Nanobody swaps against a uroporphyrinogen III synthase domain protein

The target is a tetrapyrrole biosynthesis uroporphyrinogen III synthase domain-containing protein from Companilactobacillus.

Target sequence: MSGDSMAILITYPEDKFSEEMLAGLDKRRPLFLPLKRIEYLDFNQAIYQKVADADCLVVTSMLAIQALVKSDISTNKRIAVISPKAASLLRSFKFTNLIVSKIENRQSLVEQLNQIFTADQKVVFLKGNLASDLPLNAQVDNITVYKNVWTGTDRDEAIRKMAGLDFTKVLVTSPSAFYRLEEIMEIIPSQFMTTKYYTLGHTTQRIMTELGFDTYAPVHARNVLKQVILKMTREQ

Starting nanobody, numbered sequentially: QVQLVESGGGLVQAGGSLRLSCAASGSNFRIDIFGWYRQAPGKQRELVAAISGSGSTYYADSVKGRFTLSRDNAKNTVYLQMNSLKPEDTAVYYCNVGLGGGYWGQGTQVTVSS

In silico complex, binder last:
């Protein structure tokens, strides 16, 4: 195996890496393949009706905000968001009736909304296809407005980009990225014979460990990506 | 199928101005949300400004009052007018459609010397 074929696979977008992290990776021949493609869905009349009837809309991602802003929804509609950045963006787009999660995570948002809304009120959650439904006391319509997709064409393109490489290290950043990578590894197993696996968090690590993969996950909750990149670049 | 081509970057003295352009093809230009992101040396890419289909604009606090984002529907182009440039504005500027989840341009370098 020549040194020309050795590479690192990173299932995370290159635009998430600082220049320092990219410089650390440069000598390792990084290939950035997120193993996903985003498709946005338009609102149909049924979705508009549910929105009109709802006491509150909920968005937890910038991708869902894009769907909301593109639609013809009243800017007086009550909208709950997970972060101050999302709130600032929506205010700039003239949305005036906002609930902002006290802590920037899903659990905090759910707890806060369960204090505000009762079982006889209606909430619409505008979500991606892979996000879990929102577990509120209120009546929730969980509506997919964008999809994280993976087709055979997407897989074949990823395999073509991997051609001629032997991956000594792989960063796996989500359960969906892992399942898609596993499909790829079944097709081209010889390119993953001596591979070490790295994850960003416990959910992905647990899934991989249950399937027999020995994986690294960072110990500390802060600077997770930096911790992982330092680990990947320091090890042989 | 969307392609975004940035232009207008370059070297400029502090206090100067630049106008970035992003020509879009294959997008639903009149309703899509366009954004300019930037990535400074040693930093992660950040949203600088965004414009909705209706023309409403967002600006990050660091650029409010200095940068103006606009759109020209006849040319399928968005513009970022950058005035009163500072050395900390030095970055590669990227055009994006879809608030980070859609399509990206290749980037254009802006360098502001002191």
């Amino acid at each position: 195996m020549s040194g020309d074929s050795m590479a690192i696979l990173i299932t995370y977008p290159e635009d998430k890496f600082s220049e320092e992290m990219l410089a650390g990776l440069d000598k390792r021949r990084p290939l950035f393949l997120p193993l996903k493609r985003i498709e946005y869905l338009d609102f149909n009349q049924a979705i508009y009706q549910k929105v009109a009837d709802a006491d509150c809309l909920v968005v937890t991602s910038m991708l869902a905000i894009q769907a909301l802003v593109k639609s013809d929804i009243s800017t007086n509609k009550r909208i709950a968001v997970i972060s101050p950045k999302a709130a600032s963006l929506l205010r700039s787009f003239k949305f005036t009736n906002l609930i902002v999660s006290k802590i920037e995570n899903r659990q905090s948002l759910v707890e806060q909304l369960n204090q505000i809304f009762t079982a006889d009120q209606k909430v619409v959650f505008l979500k991606g296809n892979l996000a879990s439904d929102l577990p509120l006391n209120a009546q929730v319509d969980n509506i997919t407005v964008y999809k994280n997709v993976w087709t055979g064409t997407d897989r074949d393109e990823a395999i073509r980009k991997m051609a001629g490489l032997d991956f000594t290290k792989v960063l796996v950043t989500s359960p969906s990225a892992f399942y898609r990578l596993e499909e790829i590894m079944e097709i081209i197993p010889s390119q993953f014979m001596t591979t070490k696996y790295y994850t960003l968090g416990h959910t992905t690590q647990r899934i991989m460990t249950e399937l027999g993969f020995d994986t690294y996950a960072p110990v500390h909750a802060r600077n997770v990506l930096k911790q992982v990149i330092l680990k990947m670049t320091r090890e042989q | 199928q969307v392609q975004l081509v940035e232009s207008g970057g370059g070297l400029v003295q502090a206090g100067g101005s630049l106008r970035l352009s992003c020509a879009a093809s294959g997008s639903n230009f009149r309703i899509d949300i366009f954004g300019w992101y930037r990535q400074a040396p040693g930093k992660q890419r950040e949203l600088v400004a965004a414009i909705s289909g209706s023309g409403s604009t967002y600006y990050a606090d660091s650029v409010k009052g200095r940068f103006t984002l606009s759109r020209d529907n006849a040319k399928n182009t968005v513009y970022l007018q950058m005035n009163s440039l500072k050395p900390e504005d030095t970055a590669v500027y990227y055009c994006n459609v879809g608030l980070g989840g859609g399509y990206w341009g290749q980037g254009t370098q802006v360098t502001v010397s002191s």

All structures and binding outcomes here come from a model; none is measured.

1. What does p.Asp32Glu + p.Tyr58Leu + p.Gly98Ala do to the starting binder? Asp32 forms a salt bridge with target Lys70, Tyr58 rests on target Ser88, Leu89 and Ser92, and Gly98's backbone hydrogen-bonds to target Tyr40. Prediction: the modelled interaction gets much weaker. No reliable pose emerges, and no single swap can be blamed. The starting design remains the parent.

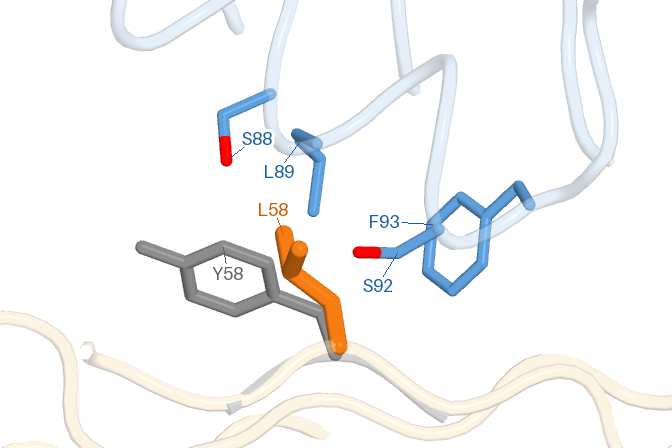
p.Tyr58Leu on the parent's pose near target Ser88, Leu89, Ser92 and Phe93, with the old side chain gray, the new orange and target residues blue. Dashes in these pictures mark polar contacts in a single prediction; a bond that most other predictions lack is treated as absent in the text.

2. What about p.Tyr58Lys, replacing the CDR2 ring that lies on target Ser88, Leu89 and Ser92? Prediction: the mutant is far less likely to bind, by the model, and has no settled pose. A flexible, charged chain probably covers this helical patch less well than a flat ring.

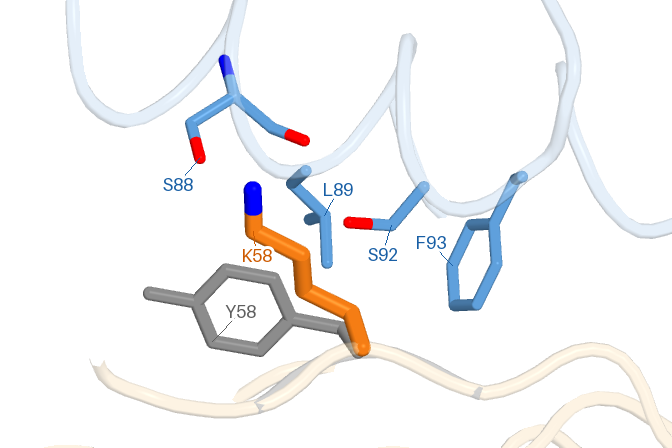
p.Tyr58Lys on the parent's pose, beside target Ser88, Leu89, Ser92 and Phe93.

3. How does p.Thr57Ile + p.Gly98Val + p.Leu99Ser fare? Thr57 grazes target Ser92 and Phe93; in CDR3, Gly98 bonds to target Tyr40 and Leu99 leans on target Gln66 and Leu89. Prediction: the trio is expected to weaken binding greatly. Its placement is uncertain; lost hydrophobic contact at 99 or crowding at 98 could contribute.

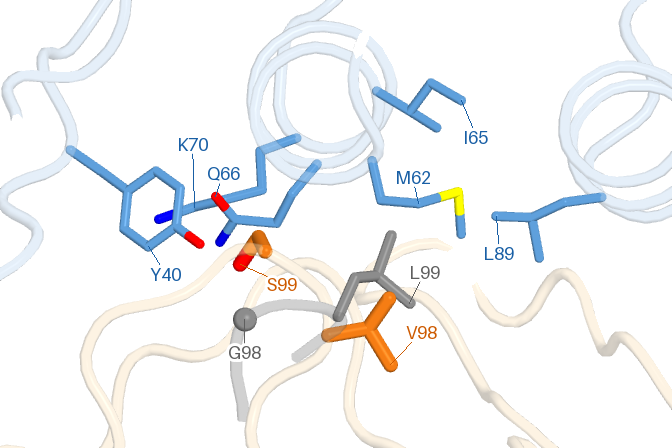
p.Leu99Ser and p.Gly98Val on the parent's pose, near target Tyr40, Gln66 and Leu89.

4. What follows from p.Gly53Ser + p.Tyr58Lys + p.Gly102Val? Gly53 has no lasting target contact, Tyr58 covers the patch around target Leu89, and Gly102 brushes target Tyr40. Prediction: modelled binding is again much weaker, without a dependable pose. Lys58 has this effect alone, so little can be learned about its companions.

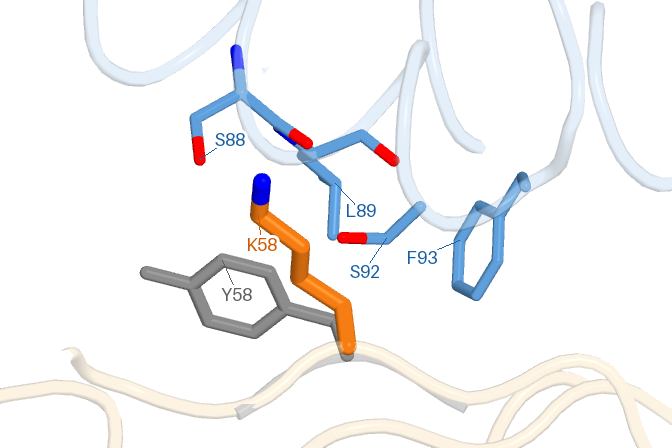
p.Tyr58Lys on the parent's pose, facing target Ser88, Leu89, Ser92 and Phe93.

5. Ser56, in CDR2, sits against target Phe93. What does p.Ser56Asp do? Prediction: the modelled interaction gets much stronger. Asp56 keeps the Phe93 contact and also reaches target Lys94. A negative charge near that lysine plausibly helps, although no salt bridge is seen. This mutant becomes the parent.

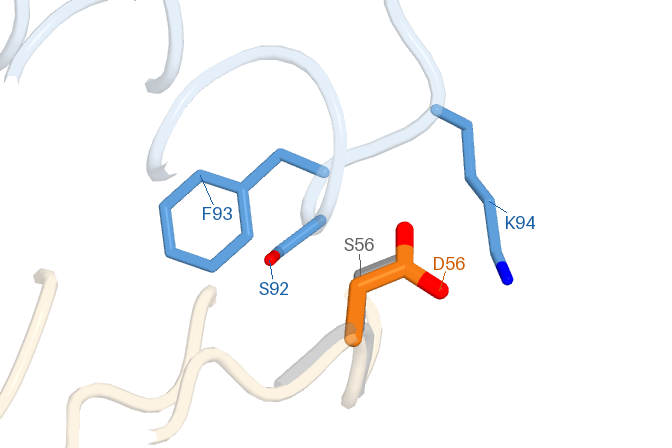
p.Ser56Asp beside target Ser92, Phe93 and Lys94.

6. What happens with p.Ile51Phe, at a CDR2 residue that only skims target Phe93? Prediction: the swap is expected to weaken binding sharply, leaving the pose unresolved. So faint a contact explains little; the larger ring may disturb the nanobody's own packing beneath the loop.

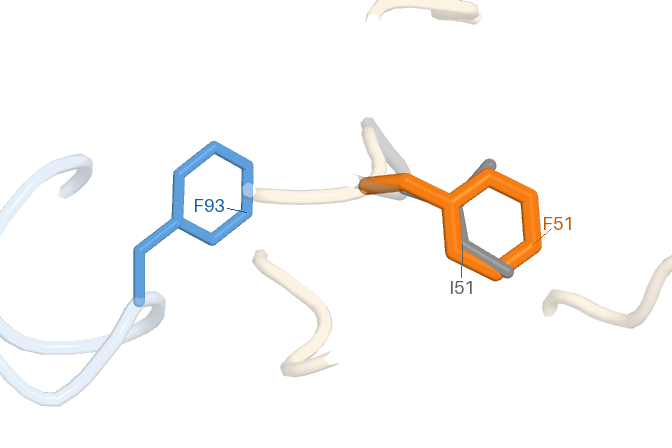
p.Ile51Phe on the parent's pose, with target Phe93.

7. What comes of p.Ile31Ala + p.Ala50Gln + p.Leu99Val? Ile31 rests against target Lys70, Ala50 lightly meets target Leu89 and Phe93, and Leu99 now nestles among target Met62, Ile65, Gln66 and Leu89. Prediction: by the model, binding becomes far less likely, with no trustworthy pose. Shortening two hydrophobic chains and adding polar bulk could each hurt, but the effects cannot be separated.

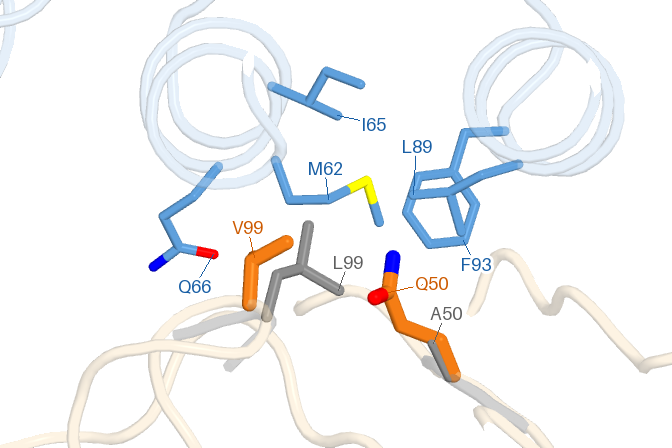
p.Leu99Val and p.Ala50Gln on the parent's pose, among target Met62, Ile65, Gln66, Leu89 and Phe93.

8. Where does p.Asp56Ser + p.Tyr58Lys + p.Leu99Val lead? Asp56 touches target Phe93 and Lys94, Tyr58 the patch around target Leu89, and Leu99 target Met62, Ile65, Gln66 and Leu89. Prediction: the modelled interaction weakens greatly and no clear pose is found. Undoing Asp56 and introducing Lys58 could account for this, leaving Val99's role unknown.

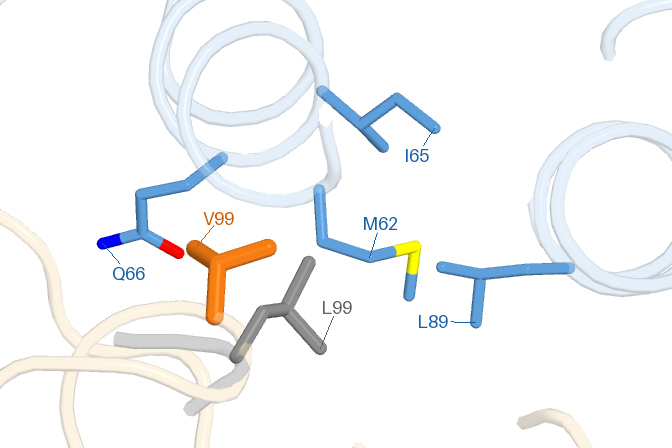
p.Leu99Val on the parent's pose, near target Met62, Ile65, Gln66 and Leu89.

9. Gly102, in CDR3, has only a glancing contact with target Tyr40. What is the effect of p.Gly102Lys? Prediction: this mutant is much less likely to bind, by the model, which cannot place it with confidence. The contacts do not explain why; the loop may need glycine's backbone freedom.

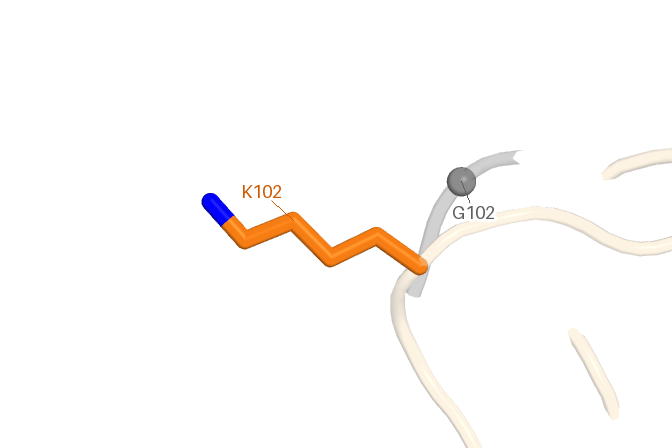
p.Gly102Lys, with no target residue close enough to draw.

10. How does p.Tyr58Thr compare, putting a short polar chain where the ring meets target Ser88, Leu89 and Ser92? Prediction: the swap is expected to weaken binding greatly. The nanobody takes a different pose, with Thr58 just grazing target Met193 and Thr194. Threonine seems too small to hold the original patch.

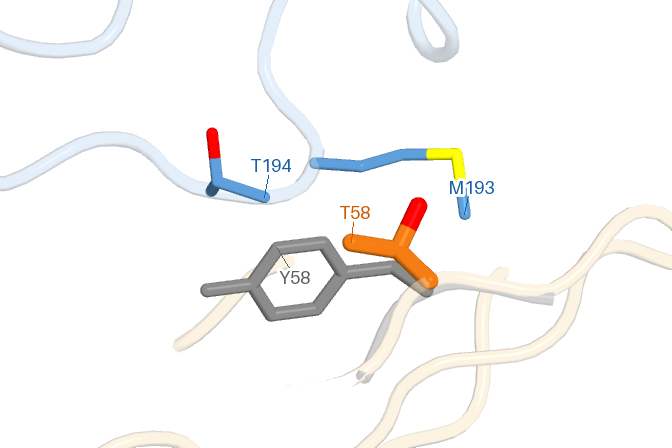
p.Tyr58Thr near target Met193 and Thr194, with the parent laid onto the mutant's pose.

11. What does p.Ser52Val do where CDR2's Ser52 presses against target Phe93? Prediction: the modelled interaction gets much weaker, and the pose becomes uncertain. Valine might seem a good partner for an aromatic ring, but its branch may not fit, or the loop may need serine's hydroxyl.

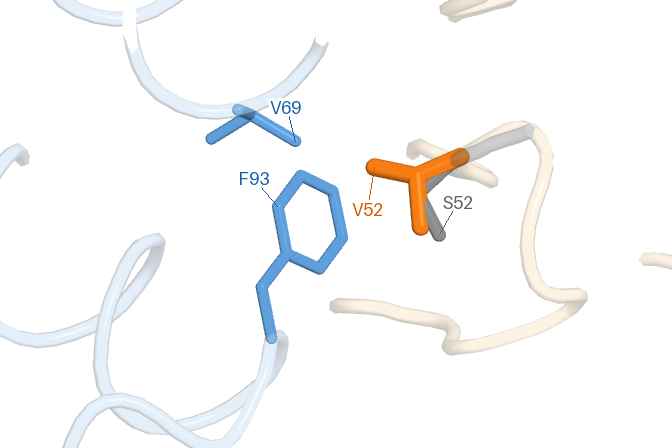
p.Ser52Val on the parent's pose, near target Val69 and Phe93.

12. And p.Tyr58Arg, offering a flat, charged group in place of the ring on target Ser88, Leu89 and Ser92? Prediction: binding is far less likely, by the model, and no firm pose appears. As with lysine, a long cationic chain seems a poor substitute for an aromatic face.

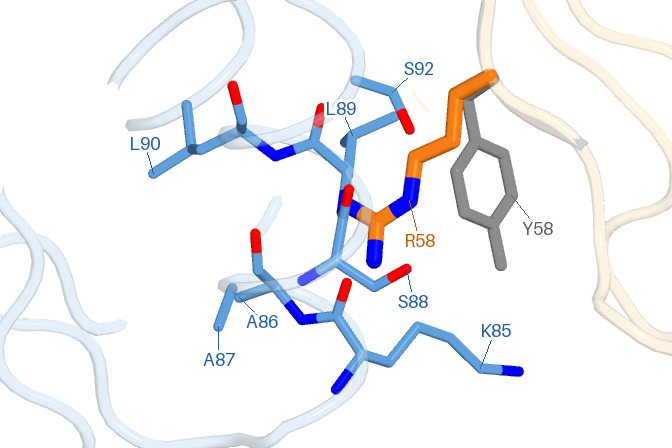
p.Tyr58Arg on the parent's pose, alongside target residues including Lys85, Ser88, Leu89 and Ser92.

13. What results from p.Asp32Glu + p.Tyr58Phe + p.Gly101Glu? Asp32 pairs with target Lys70, Tyr58 lies on target Ser88, Leu89 and Ser92, and Gly101 brushes target Ile38, Tyr40 and Leu63. Prediction: the combination is expected to strengthen binding. Glu32 keeps the salt bridge, and Phe58 keeps the ring's contacts, suggesting the hydroxyl is dispensable. Glu101 forms a salt bridge with target Lys16 and rests on Leu63. Elsewhere, binder Gly98's backbone gains a hydrogen bond to target Gln66, and binder Trp104 one to target Asp15. The added charge pair is a plausible cause, but no swap is isolated. All three pass into the new parent.

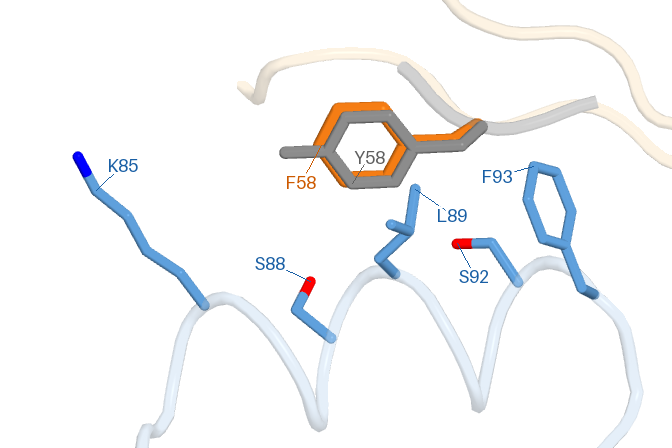
p.Tyr58Phe beside target Lys85, Ser88, Leu89, Ser92 and Phe93.

14. How does p.Asp56Tyr + p.Phe58Leu + p.Gly98Ala turn out? Asp56 touches target Phe93 and Lys94, Phe58 covers target Ser88, Leu89 and Ser92, and Gly98 bonds to target Gln66. Prediction: modelled binding gets much weaker, with no credible pose. Losing the charge, the ring at 58 or glycine's flexibility could each contribute.

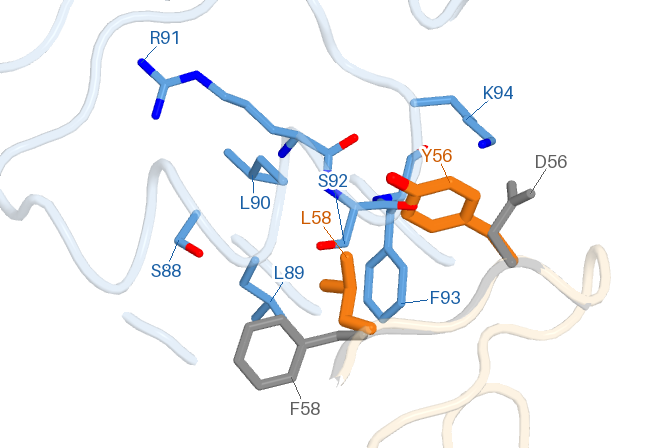
p.Asp56Tyr and p.Phe58Leu on the parent's pose, near target residues including Leu89, Ser92, Phe93 and Lys94.

15. Ile33, in CDR1, fits against target Gln66, Val69, Lys70 and Phe93. What does p.Ile33Lys do? Prediction: the swap is expected to weaken binding severely, leaving no reliable pose. It probably pushes a charge into a largely hydrophobic spot, next to the like charge of Lys70.

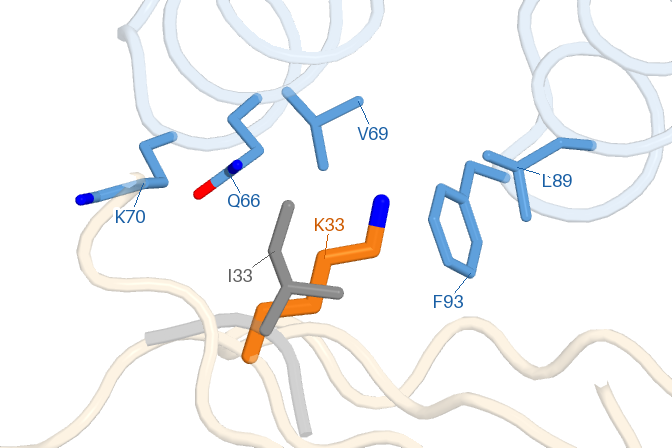
p.Ile33Lys on the parent's pose, among target Gln66, Val69, Lys70, Leu89 and Phe93.

The best design overall is mutant 13, carrying p.Asp32Glu + p.Ser56Asp + p.Tyr58Phe + p.Gly101Glu. Its interface is modelled with confidence, and it is predicted to bind much more strongly than the starting nanobody.

Final sequence: QVQLVESGGGLVQAGGSLRLSCAASGSNFRIEIFGWYRQAPGKQRELVAAISGSGDTFYADSVKGRFTLSRDNAKNTVYLQMNSLKPEDTAVYYCNVGLGEGYWGQGTQVTVSS

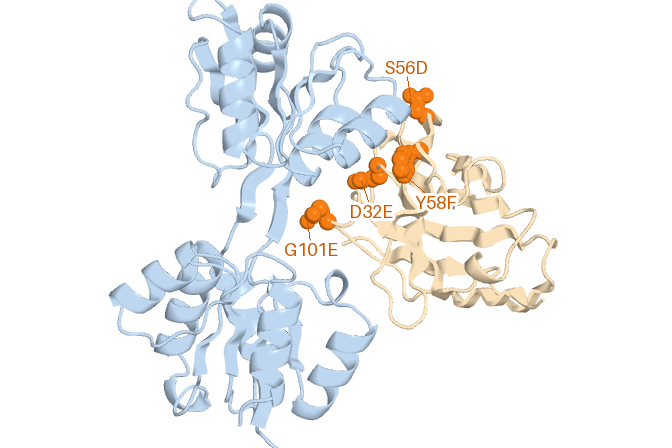
The final complex, with the target pale blue, the binder pale orange and side chains that differ from the start as orange spheres.

What does this target want? The predictions favor a hydrophobic center: binder Ile33 against target Val69 and Phe93, an aromatic ring at binder 58 over target Ser88, Leu89 and Ser92, and binder Leu99 against target Met62, Gln66 and Leu89. Around it, they favor acidic binder side chains facing target lysines: Glu32 at Lys70, Asp56 at Lys94 and Glu101 at Lys16. Of these, only Asp56 is tested alone. Binder Ser52 meets target Phe93, Gly98 bonds to target Gln66, and framework Arg45 and Trp104 contact target Asp15.

In the binder, the predictions argue against lysine at 33 or 102, lysine, arginine or threonine at 58, phenylalanine at 51 and valine at 52. Replacing Gly98 or shortening Leu99 also looks unfavorable, though those swaps appear only in combination with others.